# Varying a two-helix minibinder against a Copia-like protein

The starting design was a 67-residue minibinder with both of its helices laid against the target, a retrotransposon Copia-like N-terminal domain-containing protein from Boletales.

Target sequence: MSPARDTSACQVLTGPNNFQIWKLRIISKLRREKVLRVVTGEELKPSPGKPTSSEDPEITWILKDEKAHGIIQDHISDALLMRTGDLTSSKELFDKLVSLHQTSNIASAFYSFQQLTKLSWDGT

Starting binder: SEALRRAYRRVESTYREIRQMLRENKALLRREGGEESEALARYLERISEALDRTFARFVRRYRRAMQ

Predicted structure:
């Protein structure tokens, strides 16, 4: 069926405002494409000199990494793409996007926490 | 003093949530490495320290109010 419906489930990451939902959606897509474990680092690149079958497992891993990398790049804004364009590993790219967007969210959450401790205290 | 206990539970829950976010993101930044990521991790460490101080002040006020 149409790829357009599948792509509409994960929107383009534009900034902190849509980061949380984008992260959930991109992880779901990477899982469906069977490349999520390369992005998380749970599936490590095999040693070059140790094939376990007639297939080359290093090449198989590289193709998964390239697929994951492309999927992530397709779902980030042009500005983020230019800022992260030197990151060739899907794991490096994903981790950088997370760190860039979570720092801003955490700072905002801490400010709100400070207000909560002041405003919810009734002085009694 | 049930209102104070409800306020305490709200503040404690929020504190734990933010602490978890800080822990996860500091670890991520340190695994990335590099100058920018390490600077951000140091920034998050300062926020973590401020968060702990803020909560400790709140707990002391709560304990006084409950005596």
């Amino acid at each position: 069926m149409s790829p357009a419906r599948d792509t509409s489930a994960c929107q383009v990451l534009t900034g902190p405002n849509n980061f949380q939902i984008w992260k959930l959606r991109i992880i779901s897509k990477l899982r469906r494409e069977k490349v999520l474990r390369v992005v998380t680092g749970e599936e490590l690149k095999p040693s070059p000199g140790k094939p376990t079958s007639s297939e080359d497992p290093e090449i198989t891993w590289i193709l998964k990494d390239e697929k994951a990398h492309g999927i992530i790049q397709d779902h980030i804004s042009d500005a983020l793409l230019m800022r992260t364009g030197d990151l060739t590993s899907s794991k490096e790219l994903f981790d950088k996007l997370v760190s860039l967007h979570q720092t801003s969210n955490i700072a905002s959450a801490f400010y709100s926490f400070q207000q909560l401790t002041k405003l919810s205290w009734d002085g009694t | 003093s049930e209102a104070l206990r409800r306020a305490y539970r709200r503040v404690e829950s929020t504190y734990r949530e933010i602490r978890q976010m800080l822990r996860e993101n500091k670890a991520l930044l340190r695994r990335e490495g590099g100058e920018e990521s390490e600077a951000l991790a140091r920034y998050l460490e300062r926020i973590s320290e401020a968060l702990d101080r803020t909560f400790a002040r709140f707990v002391r006020r709560y304990r006084r109010a409950m005596q």

In the middle of the interface, binder I18, I47 and L51 met a nonpolar stretch around target F110 and F113. At one end, binder L4 and F58 lay against target W121. At the other, binder E32 hydrogen-bonded to target S99, and binder E36 formed salt bridges with target R83 and K96.

All structures and binding effects here were computed, not measured, and may be mistaken. Each mutant was compared with the reference, the best design up to that point. Changes always refer to the binder.

## 1. A7->L and E49->V

Predicted affinity increased with A7->L and E49->V. In the first helix, alanine had only grazed target S120, whereas the longer leucine rested against it. Position 49 made no lasting target contact in either form. Better packing at 7 was the likelier cause, though neither change was tested alone. Both were carried forward.

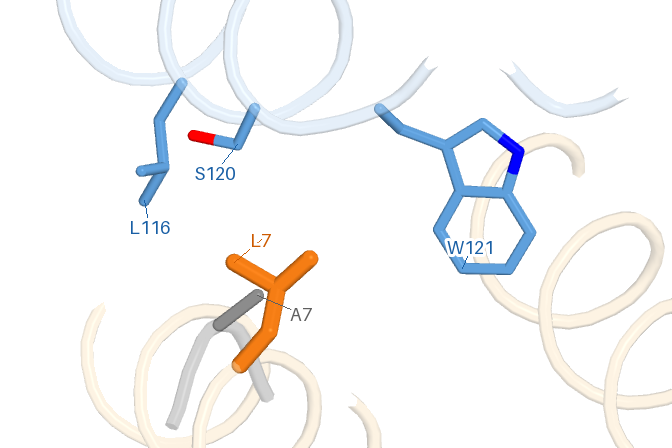
A7->L near target L116, S120 and W121, with the old side chain gray, the new one orange and target residues blue. Only one of the repeated predictions is pictured each time, with dashes for its possible hydrogen bonds; the text counts only contacts that most of the models share.

## 2. I18->L and L28->N

Combining I18->L with L28->N increased predicted affinity. Leucine, an isomer of isoleucine, kept the contacts with target A109 and F113, while asparagine at 28 gave up one with target S99. These contacts did not explain the gain. The mutant became the reference.

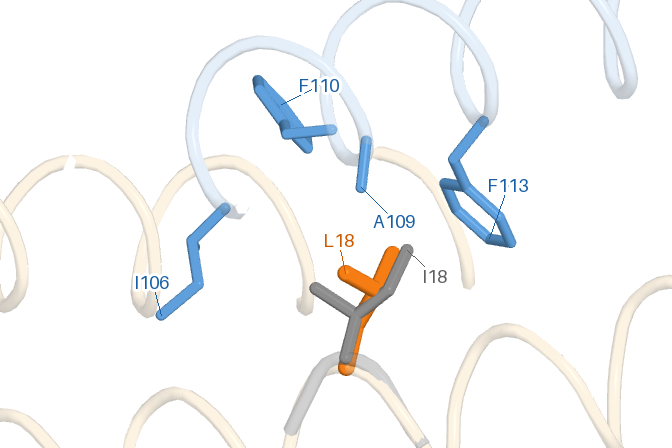
I18->L among target I106, A109, F110 and F113.

## 3. Y15->L and L51->V

With Y15->L and L51->V, predicted affinity decreased. Position 15 still touched target F113. In the second helix, leucine at 51 had spanned target F110 and F113, but the shorter valine reached only F110. Thinner cover over that aromatic patch may have been the cost, and neither change was kept.

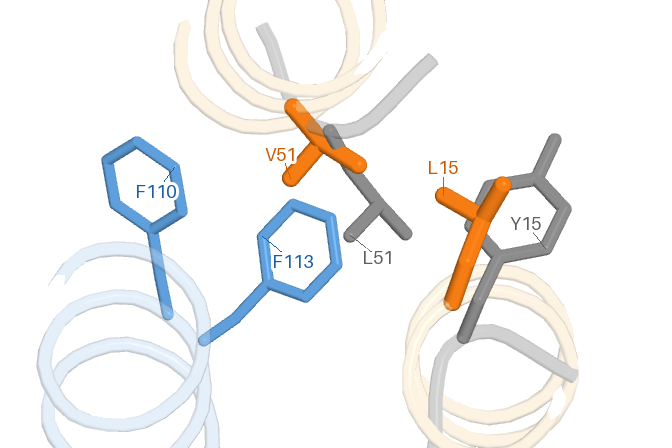
L51->V and Y15->L beside target F110 and F113.

## 4. I47->F and Y62->W

I47->F and Y62->W brought a large decrease in predicted affinity. Binder I47 had fitted against target A107 and F110, while binder Y62 only brushed target W121. The mutant could not be placed reliably, so crowding by the ring at 47 remained a conjecture. The reference stood.

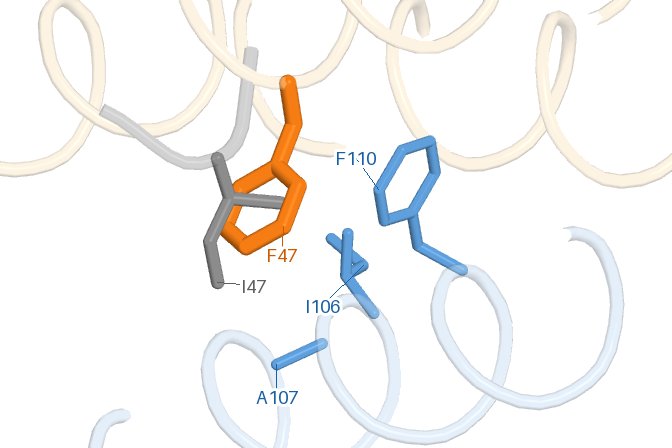
I47->F near target I106, A107 and F110.

## 5. L7->T and S37->Q

Predicted affinity decreased sharply with L7->T and S37->Q. Threonine still met target S120, but glutamine lost serine's hydrogen bond to target K96. The links from binder E32 to target S99 and binder E36 to target R83 also broke, suggesting a disturbed polar network. Both changes were dropped.

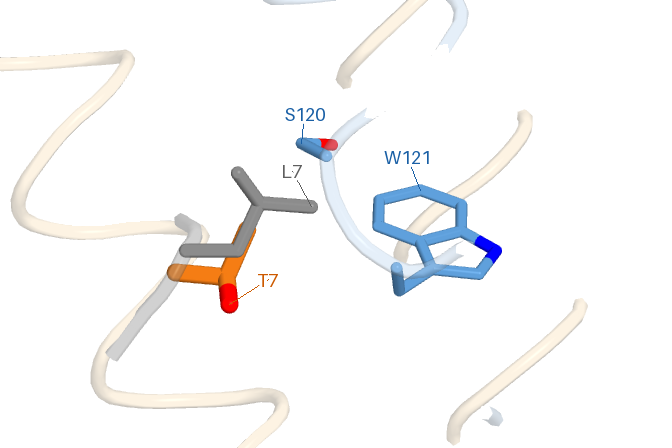
L7->T near target S120 and W121, with the old binder laid onto the new pose.

## 6. L4->E and L44->F

The pair L4->E and L44->F decreased predicted affinity. Phenylalanine at 44 touched target I106 as well as T103, but binder L29 and E32 let go of target S99. Glutamate at 4 stayed against target W121, where a charged group probably suited the ring less than leucine had. The mutant was set aside.

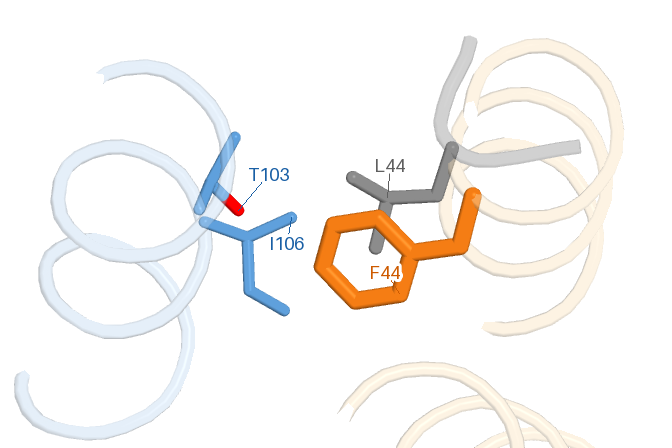
L44->F beside target T103 and I106.

## 7. L4->F and L51->F

A steep decrease in predicted affinity followed L4->F and L51->F. Binder L4 had contacted target W121, and binder L51 target F110 and F113. Phenylalanine is also nonpolar, so its larger, rigid ring was a plausible problem, but no dependable structure emerged to show this. Neither change survived.

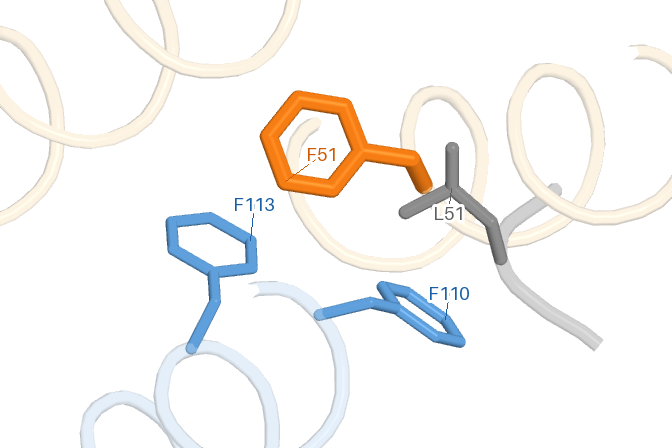
L51->F beside target F110 and F113.

## 8. I47->Y and L51->I

Together, I47->Y and L51->I greatly decreased predicted affinity. The original residues, a helical turn apart, had both leaned on target F110. Tyrosine added bulk and a hydroxyl, while isoleucine moved a branch nearer the backbone. Either might have spoiled the fit, though the mutant's placement was too uncertain to tell. The reference was retained.

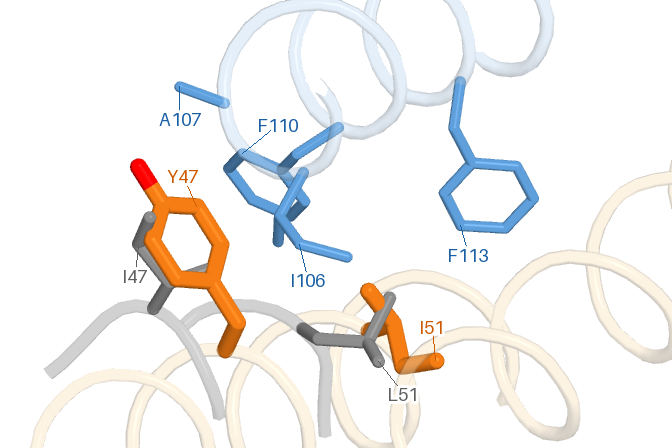
I47->Y and L51->I with target I106, A107, F110 and F113.

## 9. L7->F and R10->G

Predicted affinity was essentially unchanged by L7->F and R10->G. Position 7 traded target S120 for L116, which the arginine at 10 had only skimmed, and glycine made no stable contact. This edge may have been tolerant, or the new packing may have offset glycine's tendency to loosen helices. The changes were not adopted.

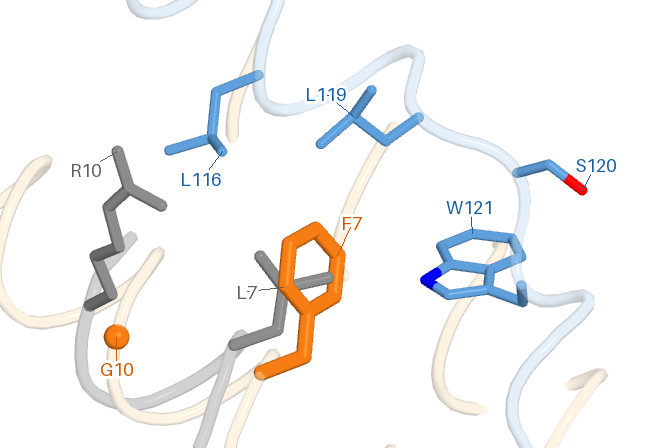
L7->F and R10->G near target L116, L119, S120 and W121.

## 10. S37->G and F55->Y

Under S37->G and F55->Y, predicted affinity decreased. Tyrosine at 55 preserved the contact with target F113. Glycine, lacking serine's hydroxyl, lost the hydrogen bond to target K96, and binder L29 and E32 parted from target S99. Those losses offered a possible explanation. The reference stayed.

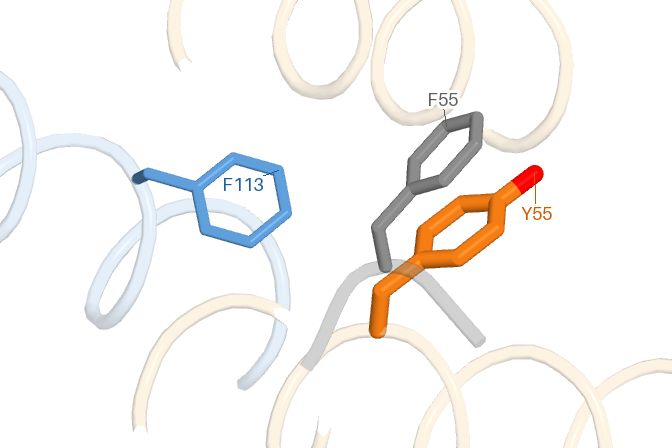
F55->Y beside target F113.

## 11. R10->K and I47->T

R10->K with I47->T decreased predicted affinity. Lysine, like arginine, hardly reached target L116. Threonine at 47 held on to target F110 but not A107, so it was probably too small and polar for this spot. Both changes were discarded.

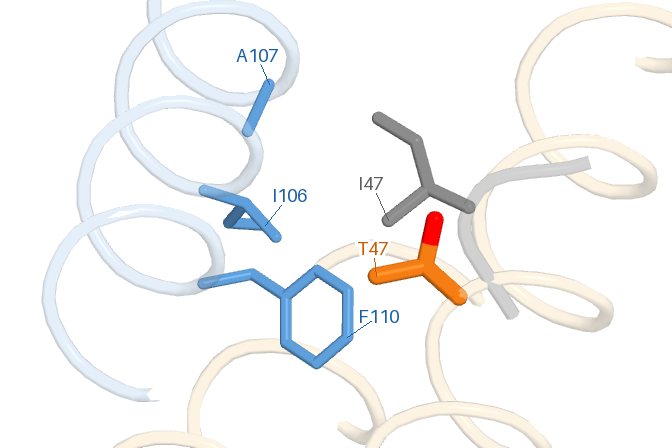
I47->T near target I106, A107 and F110.

## 12. Y15->W and L18->F

Predicted affinity decreased greatly after Y15->W and L18->F. Both original side chains had pressed against target F113, with position 18 also meeting target A109. Enlarging both may have overfilled the space, although there was no trustworthy model of the complex to inspect. The reference held.

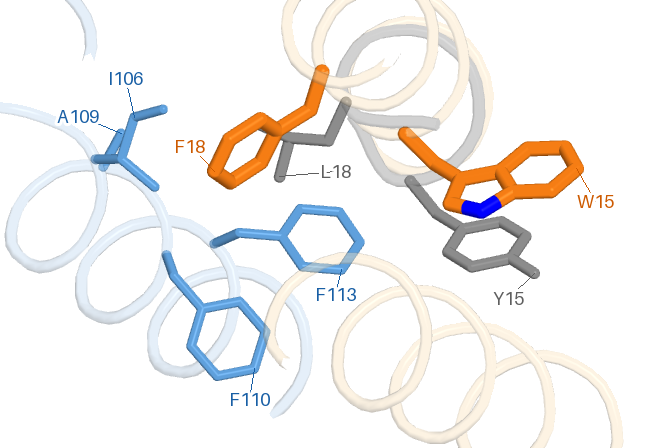
L18->F and Y15->W with target I106, A109, F110 and F113.

## 13. S37->W and R61->W

The mutant with S37->W and R61->W showed decreased predicted affinity. Tryptophan at 37 exchanged the hydrogen bond to target K96 for contacts with target L80, R83, L100 and H101. At the far end, position 61 shifted from target W121 to S120, and binder L4 lost that tryptophan too. The new packing apparently did not repay these losses, and the mutant was dropped.

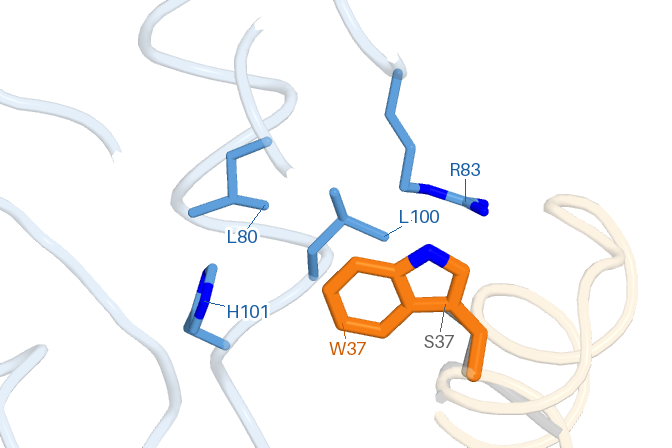
S37->W near target L80, R83, L100 and H101, with the old binder laid onto the new pose.

## 14. L18->K and A50->L

L18->K and A50->L sharply decreased predicted affinity. Binder L18 had faced target A109 and F113, and binder A50 target F110. Burying a charge is usually costly, and leucine at 50 may have lacked room, but without a credible bound arrangement both ideas remained inferences. Neither change was kept.

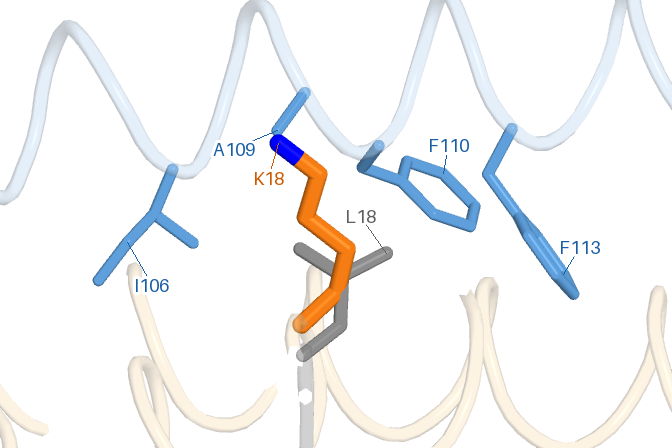
L18->K near target I106, A109, F110 and F113, with the mutant laid onto the earlier design's pose.

## 15. L18->I and E32->L

With L18->I and E32->L, predicted affinity increased. The restored isoleucine at 18 kept target A109 and F113 as partners. Leucine at 32 gave up the hydrogen bond to target S99 and settled against target E92, D95 and K96, while binder N25 took over bonding to that serine. Removing a negative charge near two acidic residues plausibly helped. This mutant became the reference.

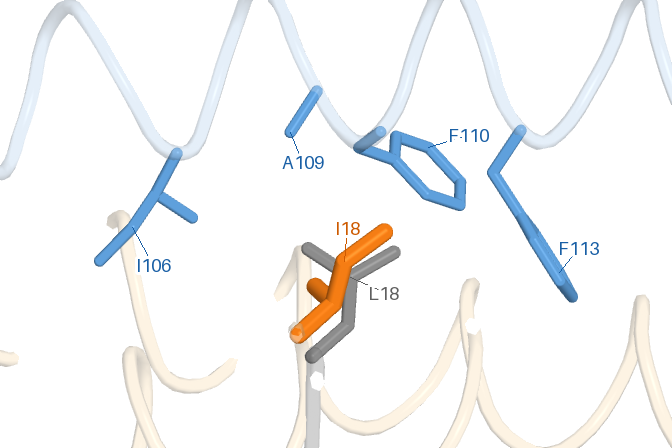
L18->I among target I106, A109, F110 and F113.

## 16. L4->K and E36->W

A large decrease in predicted affinity accompanied L4->K and E36->W. Tryptophan at 36 lay against target K96 and L100 but could not replace glutamate's salt bridges to target R83 and K96. Binder S37 also lost its hydrogen bond, and lysine at 4 put a charge beside target W121. Either change could have contributed, and the reference remained.

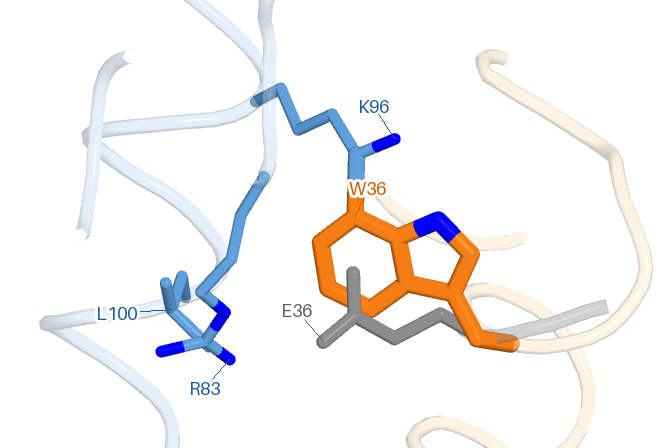
E36->W beside target R83, K96 and L100.

## The best design and what the target favored

Mutant 15 was the best overall, with a confidently modelled interface and far higher predicted affinity than the start. It carried A7->L, L28->N, E32->L and E49->V, position 18 having returned to isoleucine.

Final binder: SEALRRLYRRVESTYREIRQMLRENKANLRRLGGEESEALARYLERISVALDRTFARFVRRYRRAMQ

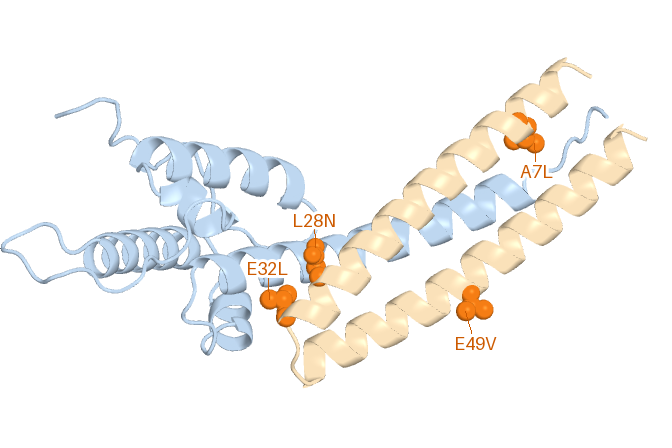
The final complex, with the target pale blue, the binder pale orange and side chains that differ from the start as orange spheres.

Because changes came in pairs, preferences at single positions were inferred. Along target A107 to F113, the predictions favored medium-sized nonpolar binder residues: isoleucine or leucine at 18, isoleucine at 47 and leucine at 51, flanked by Y15 and F55. Near target W121, they favored leucines at binder positions 4 and 7. At the polar end, they favored binder E36 and S37 facing the target's basic residues, binder N25 bonding to target S99, and leucine at 32 beside target E92 and D95.

In the binder, the predictions argued against aromatic rings at 18, 47 or 51, smaller residues at 47 or 51, charges at 4 or 18, and giving up the polar bonds at 36 and 37.